The target is a DUF2187 domain-containing protein from Vagococcus.

Target sequence: MIGVNKDNVELGEKYNCKTSLLEREFSGTIIAKYENTCIVELLSCAFEDSQKALEYNNRFVIGFNDLA

Starting nanobody, numbered sequentially along the chain: QVQLVESGGGLVQAGDSLRLSCAASGRTSGLIATGWFRQALGKEREFVAVIDSRSGSTYYTDSVKGRFTISRDNAKNTVYLQMNSLKPEDTAVYYCARSTVAAGDHYYDPEIYNYWGQGTQVTVSS

A model of the two together, with the target as the first chain:
């Protein structure tokens, strides 16, 4: 099984994302890609995370291992 | 749209203290994290400390833990780095950087920071 990594992550593509900053996983799109991480713009999240996500500008630094 | 100005650097003796300031101006409402990085002559820029503006959480590189303290004054849009018990190996240009994205566990990566100051020199003589 080939996991998500820098070489197979594409800008504009949608992924399910994990972050310690939110209670649940969220869905977002890749807006920037770096060596070990990417910037994800949130598309949707659990209701209980919506206010926290807004406070973080709906943009998160996500490591490639936290994408699915 | 955001300007960052570092101040407080200088030449000091080993064991002295300095306080660096990072003042932000412009459209500062979207800033999430403030980090301090440093670069010694001939070396790569390295992470020093970060404070998250939402949670107040702080993180430090191991070599400065217990000696450096990062703090903020929201009324002045200013973040401080209190540097105590300075050592010659702390000699570097210190840069502040700010981000508009939530870094989580990735605070050490300079690529996630959107705005950078010009740097302030800290020189610690033995």
């Amino acid at each position: 099984m080939i996991g998500v990594n820098k070489d197979n992550v594409e800008l504009g593509e949608k992924y399910n994302c994990k972050t310690s900053l939110l209670e649940r996983e969220f869905s977002g799109t890749i807006i920037a890609k770096y060596e070990n991480t990417c910037i994800v713009e949130l598309l949707s999240c659990a209701f209980e995370d919506s206010q926290k996500a807004l406070e973080y500008n709906n943009r998160f630094v996500i490591g490639f291992n936290d994408l699915a | 749209q955001v300007q960052l100005v570092e101040s407080g650097g200088g030449l000091v003796q080993a064991g002295d203290s300095l306080r660096l300031s990072c003042a932000a101006s412009g459209r500062t409402s979207g800033l999430i994290a403030t980090g301090w990085f440093r670069q010694a002559l001939g070396k790569e820029r390295e992470f020093v400390a970060v404070i998250d503006s939402r949670s107040g959480s702080t993180y430090y590189t191991d070599s400065v833990k217990g000696r450096f303290t990062i703090s903020r004054d929201n009324a002045k849009n200013t973040v401080y780095l209190q540097m105590n018990s300075l050592k010659p190996e702390d000699t570097a240009v210190y840069y502040c950087a700010r981000s508009t994205v939530a870094a989580g566990d990735h605070y050490y990566d300079p690529e996630i920071y959107n705005y950078w100051g010009q740097g302030t020199q800290v020189t610690v003589s033995s």

Every structure and change in binding here comes from computation, not measurement.

## Trial 1: Thr100

Q: In what direction, if any, would serine in place of the binder's Thr100 move predicted binding?

A: Predicted binding stays about level, and threonine is kept. In CDR3, the backbone of Thr100 hydrogen-bonds to the target's Asn57. Serine, one methyl group smaller, only grazes Asn57, a difference that seems to matter little.

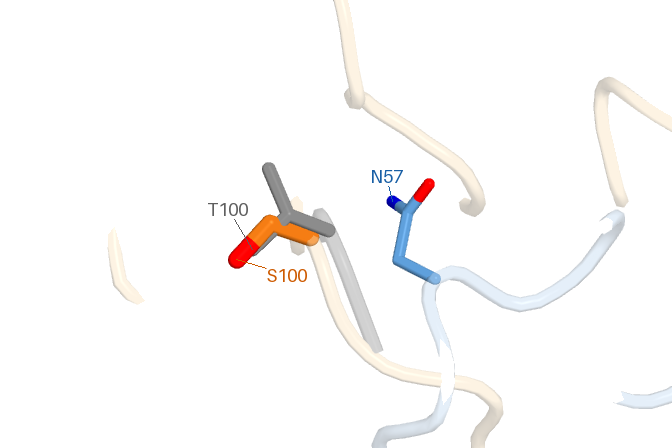
Serine (orange) in place of Thr100 (gray), with the target's Asn57 in blue. The close-ups each come from a single predicted structure, whose polar contacts are dashed; the text goes by what most predictions agree on, which may be fewer bonds.

## Trial 2: Glu111

Q: Could glycine in place of Glu111 cost the binder some of its modelled grip?

A: Yes, the modelled grip loosens, so glutamate stays. Glu111, in CDR3, rests against the target's Tyr34, while the glycine variant has no reliable pose. Removing the side chain may both sacrifice that contact and make the loop floppier.

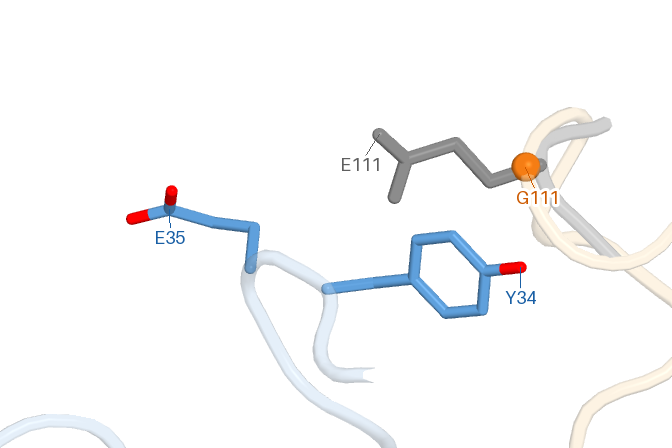
Glycine in place of Glu111, beside the target's Tyr34 and Glu35.

## Trial 3: Gly104

Q: How does tyrosine in place of the binder's Gly104 change predicted affinity?

A: It lowers predicted affinity, and the edit is dropped. Gly104, in CDR3, just brushes the target's Leu21. With tyrosine, the complex cannot be modelled with confidence, perhaps because this part of the loop needs glycine's small size or backbone freedom.

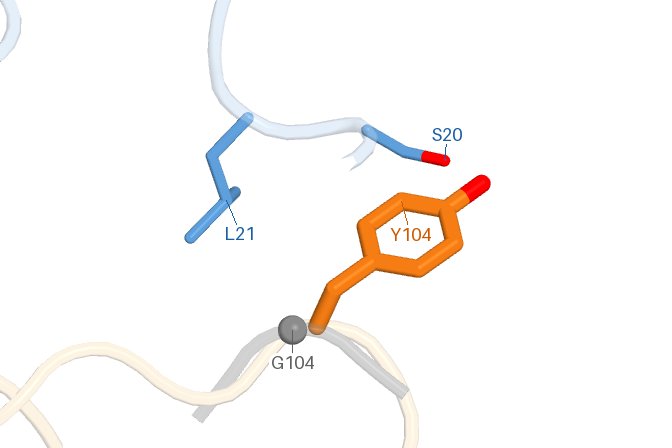
Tyrosine in place of Gly104, near the target's Ser20 and Leu21.

## Trial 4: Gly104

Q: True or false: with arginine in place of Gly104, the binder is predicted to hold less tightly than the best design so far.

A: True, predicted binding weakens, so glycine remains. Its light touch on the target's Leu21 again gives way to an uncertain pose. Arginine is flexible and charged, unlike tyrosine, so bulk may be their shared problem.

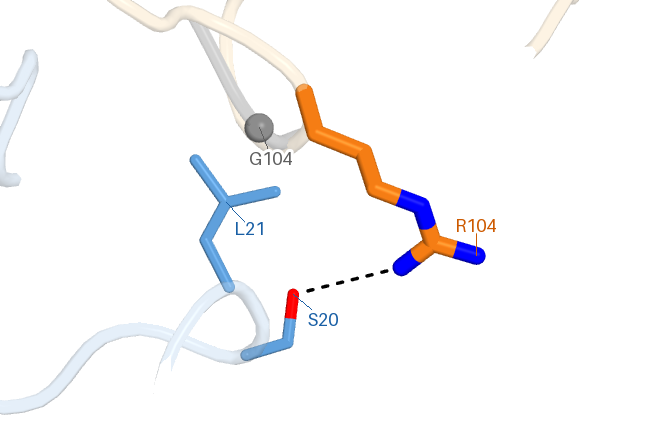
Arginine in place of Gly104, near the target's Ser20 and Leu21.

## Trial 5: Arg54

Q: Which way, if any, would valine in place of the binder's Arg54 move computed binding?

A: Sharply upward in the prediction, making this the best design so far. In CDR2, Arg54 hydrogen-bonds to the backbone of the target's Glu55 and leans on Tyr56. Valine gives up the bond but packs against both of these helix residues, and the binder's Asp52 now touches and hydrogen-bonds to Tyr56. A compact, nonpolar side chain may let the loop settle closer.

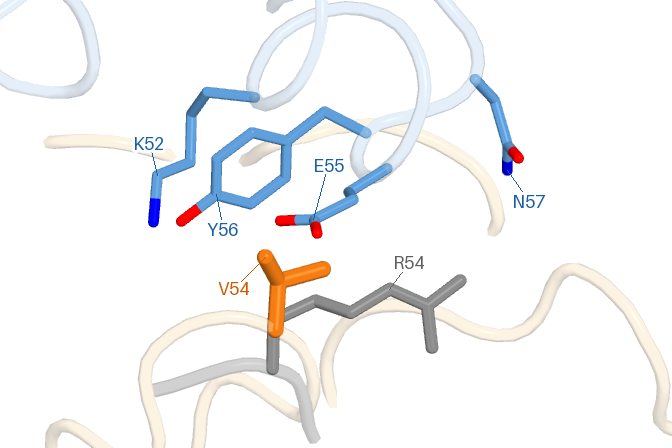
Valine in place of Arg54, with the target's Lys52, Glu55, Tyr56 and Asn57.

## Trial 6: His106

Q: Could isoleucine in place of His106 loosen the binder's predicted hold?

A: Yes, the predicted hold loosens greatly, and histidine stays. His106, in CDR3, lies against the target's strand residues Thr37 and Val61 and hydrogen-bonds to the backbone of Gly63. Isoleucine's side chain cannot make that bond, which may partly explain why no dependable pose emerges.

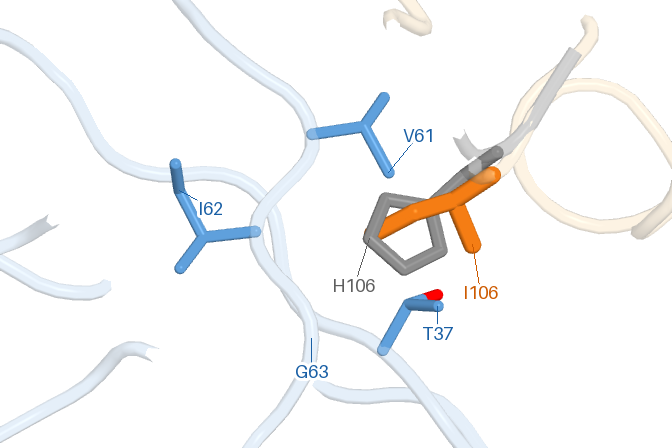
Isoleucine in place of His106, with the target's Thr37, Val61, Ile62 and Gly63.

## Trial 7: Gly104

Q: What does glutamine in place of the binder's Gly104 do to expected affinity?

A: Expected affinity falls steeply, so the edit is discarded. Glutamine packs against the target's Leu21, which glycine only skims. However, the binder's Asp52 loses both its bond and its packing with the target's Tyr56, and the binder's Ala102 loses its backbone hydrogen bond to the target's Arg59. The new contact seems to come with a shift that disturbs more valuable ones.

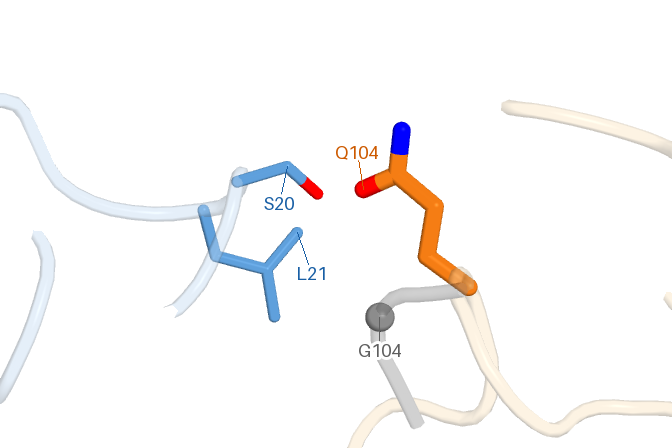
Glutamine in place of Gly104, near the target's Ser20 and Leu21.

## Trial 8: Asp52

Q: True or false: valine in place of the binder's Asp52 gives weaker modelled binding than the best design so far.

A: True, modelled binding is much weaker, and aspartate is retained. Valine cannot replace its hydrogen bond to the target's Tyr56 and makes no lasting contact. In CDR3, His106 also loses its bond to the target's Gly63, and Ile112 its contact with the target's Tyr34. Asp52 may help seat the whole binder.

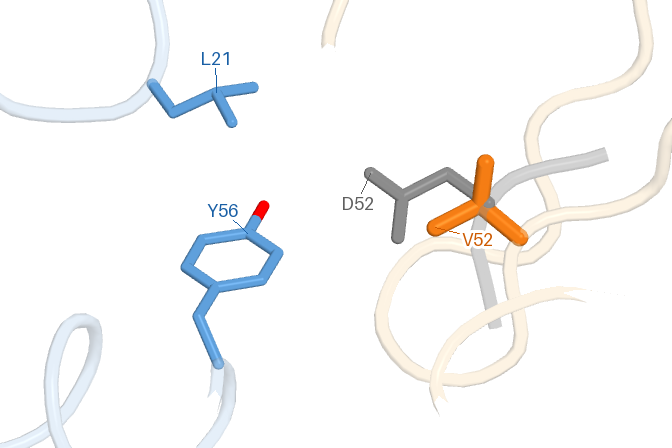
Valine in place of Asp52, with the target's Leu21 and Tyr56.

## Trial 9: His106

Q: In what direction, if any, would glycine in place of the binder's His106 shift predicted binding?

A: Far downward, by prediction, so histidine stays. Glycine has no side chain to cover the target's Thr37 and Val61 or to bond with Gly63, and the pose becomes uncertain. This suggests that isoleucine's trouble is more than simple crowding.

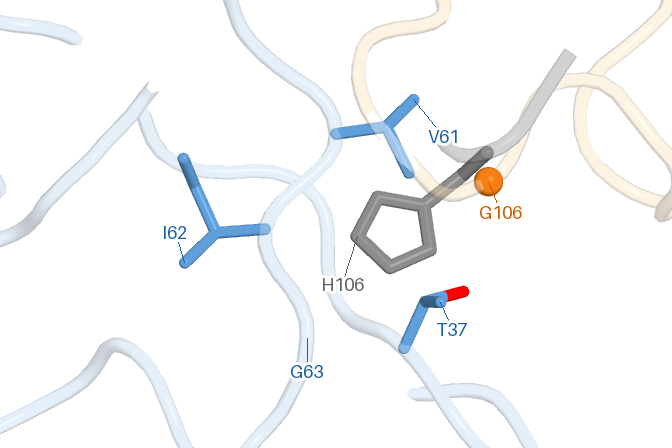
Glycine in place of His106, with the target's Thr37, Val61, Ile62 and Gly63.

## Trial 10: Asp52

Q: Could tyrosine in place of Asp52 cost the binder some computed grip?

A: Yes, much of the computed grip goes, and the edit is set aside. Aspartate fits against the target's Tyr56 and hydrogen-bonds to it, whereas tyrosine yields no trustworthy pose. Tyrosine can form hydrogen bonds too, so aspartate's short reach or its charge may be what counts.

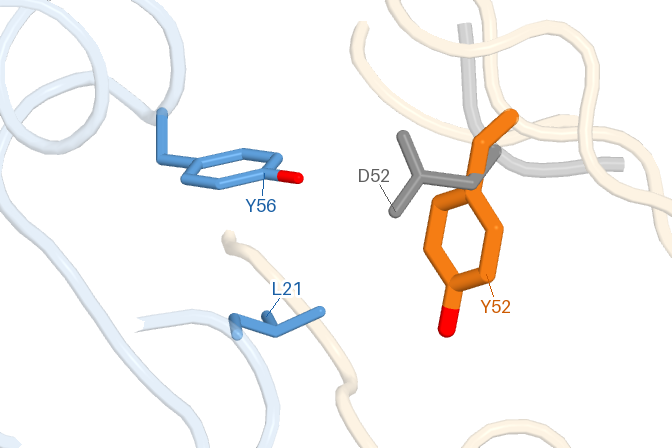
Tyrosine in place of Asp52, with the target's Leu21 and Tyr56.

## Trial 11: Gly104

Q: How does arginine in place of Gly104 change predicted affinity now that the binder carries Val54?

A: It cuts predicted affinity heavily, and glycine remains. This time arginine goes beyond glycine's faint contact, hydrogen-bonding to the target's Ser20 and packing against Leu21. As with glutamine, though, the binder's Asp52 and Ala102 lose their bonds to the target's Tyr56 and Arg59 respectively, and Asp52 loses its packing. The local gains apparently cannot compensate.

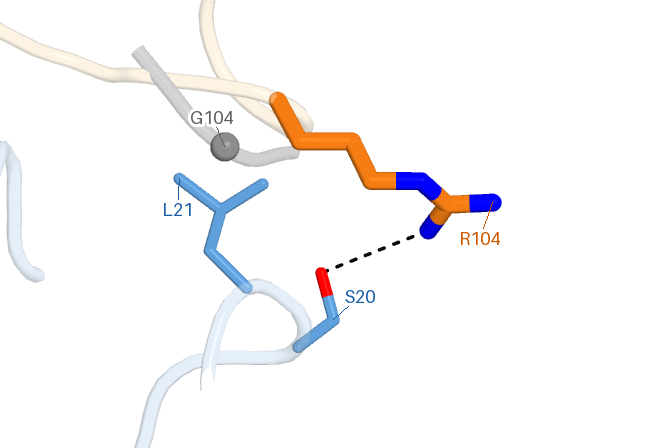
Arginine in place of Gly104 in the Val54 design, near the target's Ser20 and Leu21.

## Trial 12: Gly104

Q: True or false: the variant with proline in place of Gly104 is expected to bind less tightly than the best design so far.

A: True, expected binding drops, so proline is not kept. It presses on the target's Leu21 more than glycine does, but the binder's Asp52 stops packing against the target's Tyr56. The binder's Ala102 also loses its backbone bond to the target's Arg59 and its contact with Phe60. Even a compact side chain seems to disturb this loop.

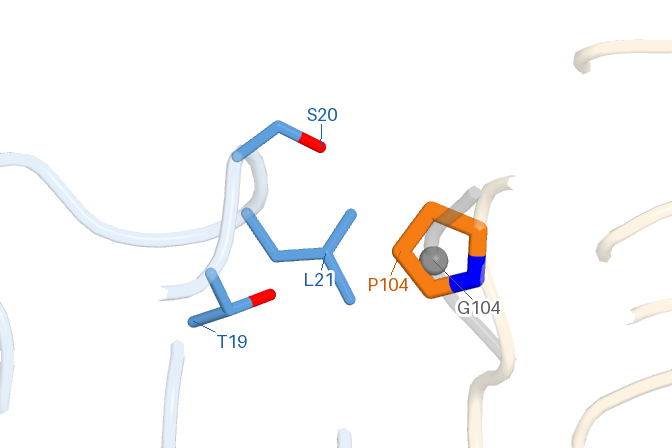
Proline in place of Gly104, near the target's Thr19, Ser20 and Leu21.

## Trial 13: Gly30

Q: Which way, if any, would arginine in place of the binder's Gly30 move modelled binding?

A: Upward in the model, and this becomes the best design so far. In CDR1, Gly30 offers only a backbone hydrogen bond to the target's Asn57. Arginine keeps it, lies against the target's Glu55 and hydrogen-bonds to that residue's backbone. Its long, positive side chain plausibly suits this acidic spot, outweighing a lost contact between the binder's Val101 and the target's Val61.

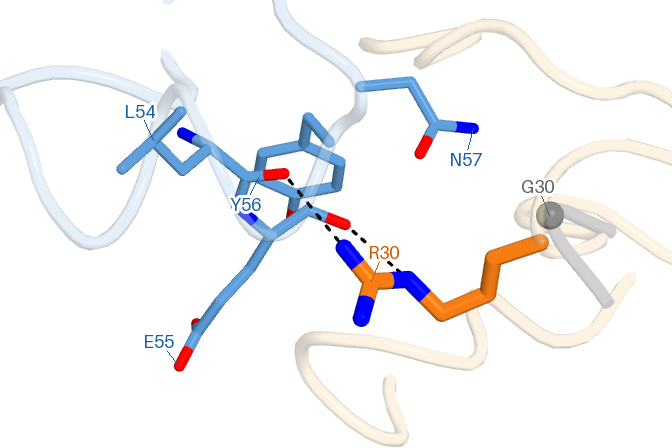
Arginine in place of Gly30, with the target's Leu54, Glu55, Tyr56 and Asn57.

## Trial 14: Asp105

Q: Could asparagine in place of Asp105 weaken the binder's predicted grip?

A: Yes, the predicted grip slackens, so aspartate stays. At this CDR3 position both residues only graze the target's Ser20, and the binder's Val101 even regains the target's Val61. The edit removes a negative charge, but the contacts do not explain the decline.

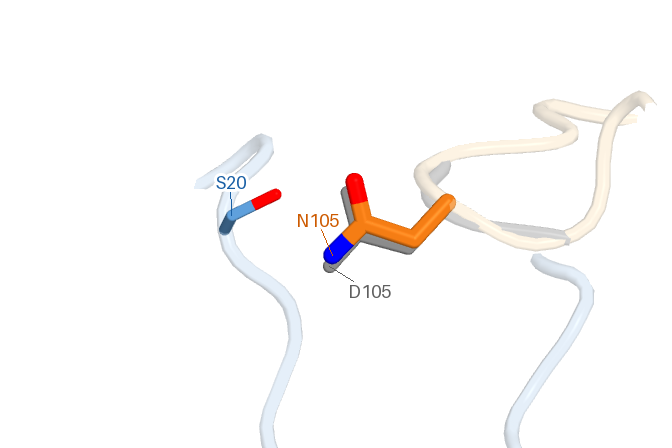
Asparagine in place of Asp105, beside the target's Ser20.

## Trial 15: Asp109

Q: How does tyrosine in place of the binder's Asp109 affect computed affinity?

A: Computed affinity is about the same, and the edit is not carried forward. In CDR3, Asp109 hardly reaches the target's Thr37, while tyrosine covers both Asn36 and Thr37. The binder's Val101 and His106 gain packing against the target's Val61 and Ile62 respectively, and its Glu111 bonds to the backbone of the target's Asn36. Why these additions bring no benefit is unclear.

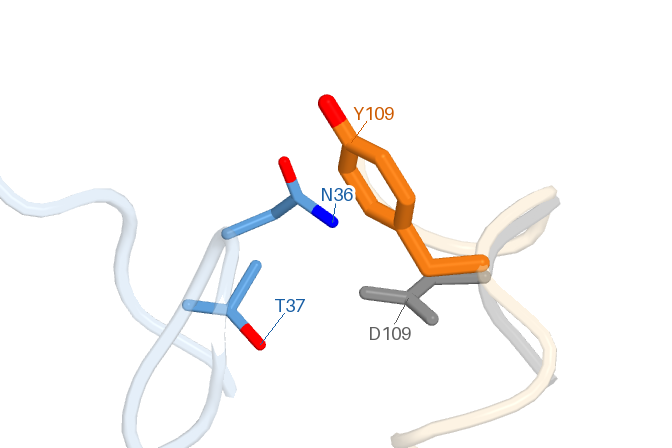
Tyrosine in place of Asp109, with the target's Asn36 and Thr37.

## Trial 16: His106

Q: True or false: leucine in place of the binder's His106 leaves predicted binding weaker than in the best design so far.

A: True, it is predicted to be weaker, and histidine is kept. Leucine preserves the packing against the target's Thr37 and Val61 and adds Ile62, while the binder's Val101 and Ala103 gain contact with Val61. The hydrogen bond to the target's Gly63 is gone, though. All three replacements lack a side chain able to make it, suggesting that packing alone is not enough.

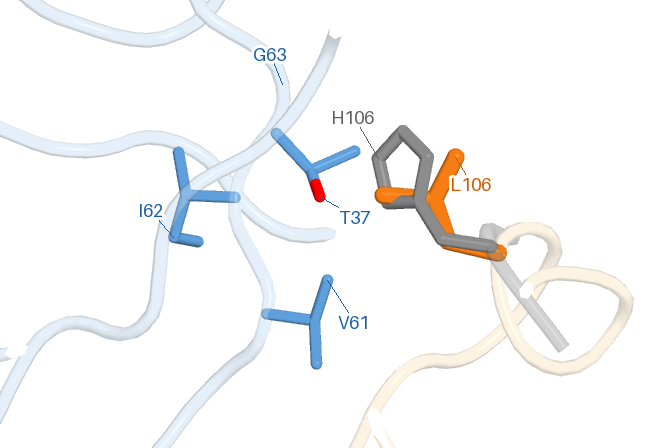
Leucine in place of His106, with the target's Thr37, Val61, Ile62 and Gly63.

## Trial 17: Val54

Q: In what direction, if any, would glutamate in place of the binder's Val54 move expected binding?

A: Expected binding moves steeply downward, so valine stays. Valine nestles against the target's Glu55 and Tyr56, but glutamate leaves no credible pose. Repulsion from Glu55 may contribute, although positive arginine also trails valine, pointing to a preference for something small and uncharged.

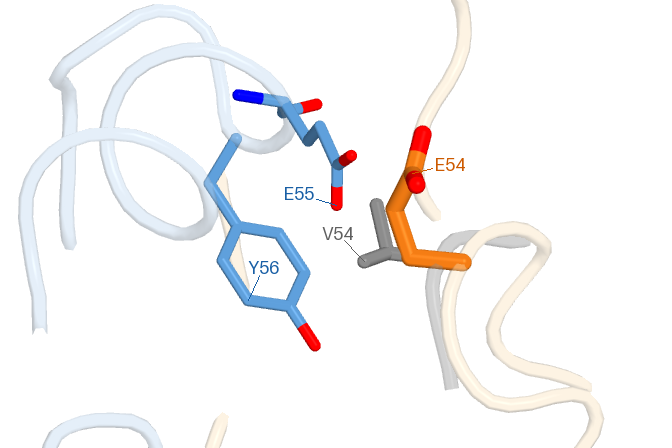
Glutamate in place of Val54, with the target's Glu55 and Tyr56.

## Trial 18: Val101

Q: Could tyrosine in place of Val101 cost the binder some of its modelled grip?

A: No, the modelled grip tightens, and the edit is kept. In CDR3, Val101 sits against the target's Ile39 and Arg59. Tyrosine holds both and restores contact with Val61, probably because its broad ring spans more of these largely nonpolar strand side chains.

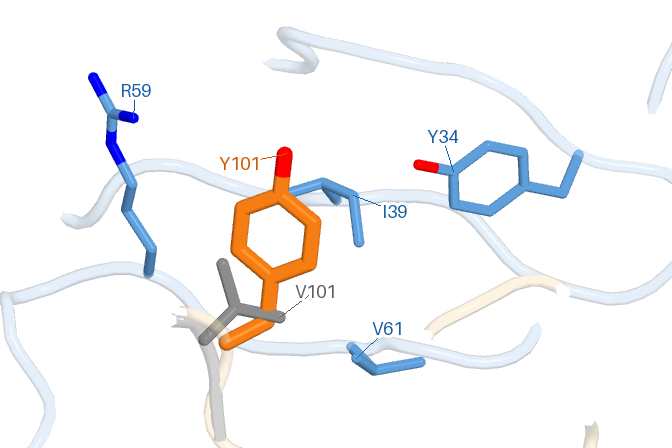
Tyrosine in place of Val101, with the target's Tyr34, Ile39, Arg59 and Val61.

## What the target wants

The best design overall carries Arg30, Val54 and Tyr101. It is predicted to bind far better than the starting nanobody, with a confidently modelled interface.

Final sequence: QVQLVESGGGLVQAGDSLRLSCAASGRTSRLIATGWFRQALGKEREFVAVIDSVSGSTYYTDSVKGRFTISRDNAKNTVYLQMNSLKPEDTAVYYCARSTYAAGDHYYDPEIYNYWGQGTQVTVSS

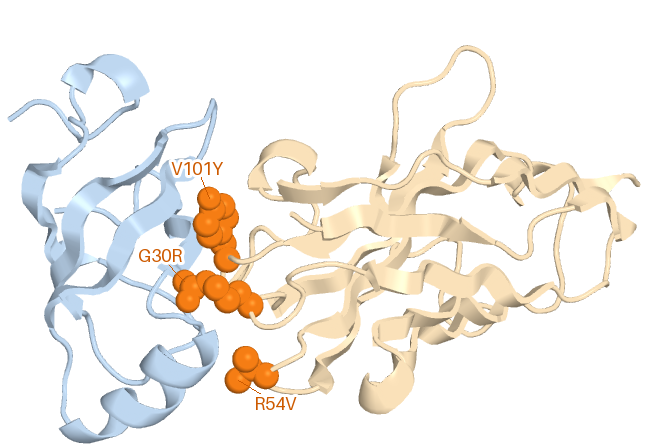
The final complex, with the target pale blue, the binder pale orange and the changed side chains as orange spheres.

Around the target's Glu55, Tyr56 and Asn57, the predictions favor compact, nonpolar valine at binder position 54 and aspartate at 52 to hydrogen-bond with Tyr56. They also favor arginine at 30, although in the final model it contacts Asn57 rather than Glu55. The binder's Ile32 and Thr100 add contacts here.

Along the target's strands, they favor an aromatic ring at binder position 101 and histidine at 106, which both packs and bonds to the target's Gly63. The binder's Ala102 pairs its backbone with the target's Arg59 and Val61. In the final model, the binder's Glu111 and Ile112 rest on the target's Tyr34, and its Asp105 bonds to the target's Ser20.

The predictions argue against replacing the binder's Gly104, Asp52 or His106, putting a long charged side chain at 54, neutralizing Asp105 or stripping Glu111 to glycine. Extra contacts are not enough in themselves, especially when they come at the cost of the hydrogen bonds that appear to position the loops.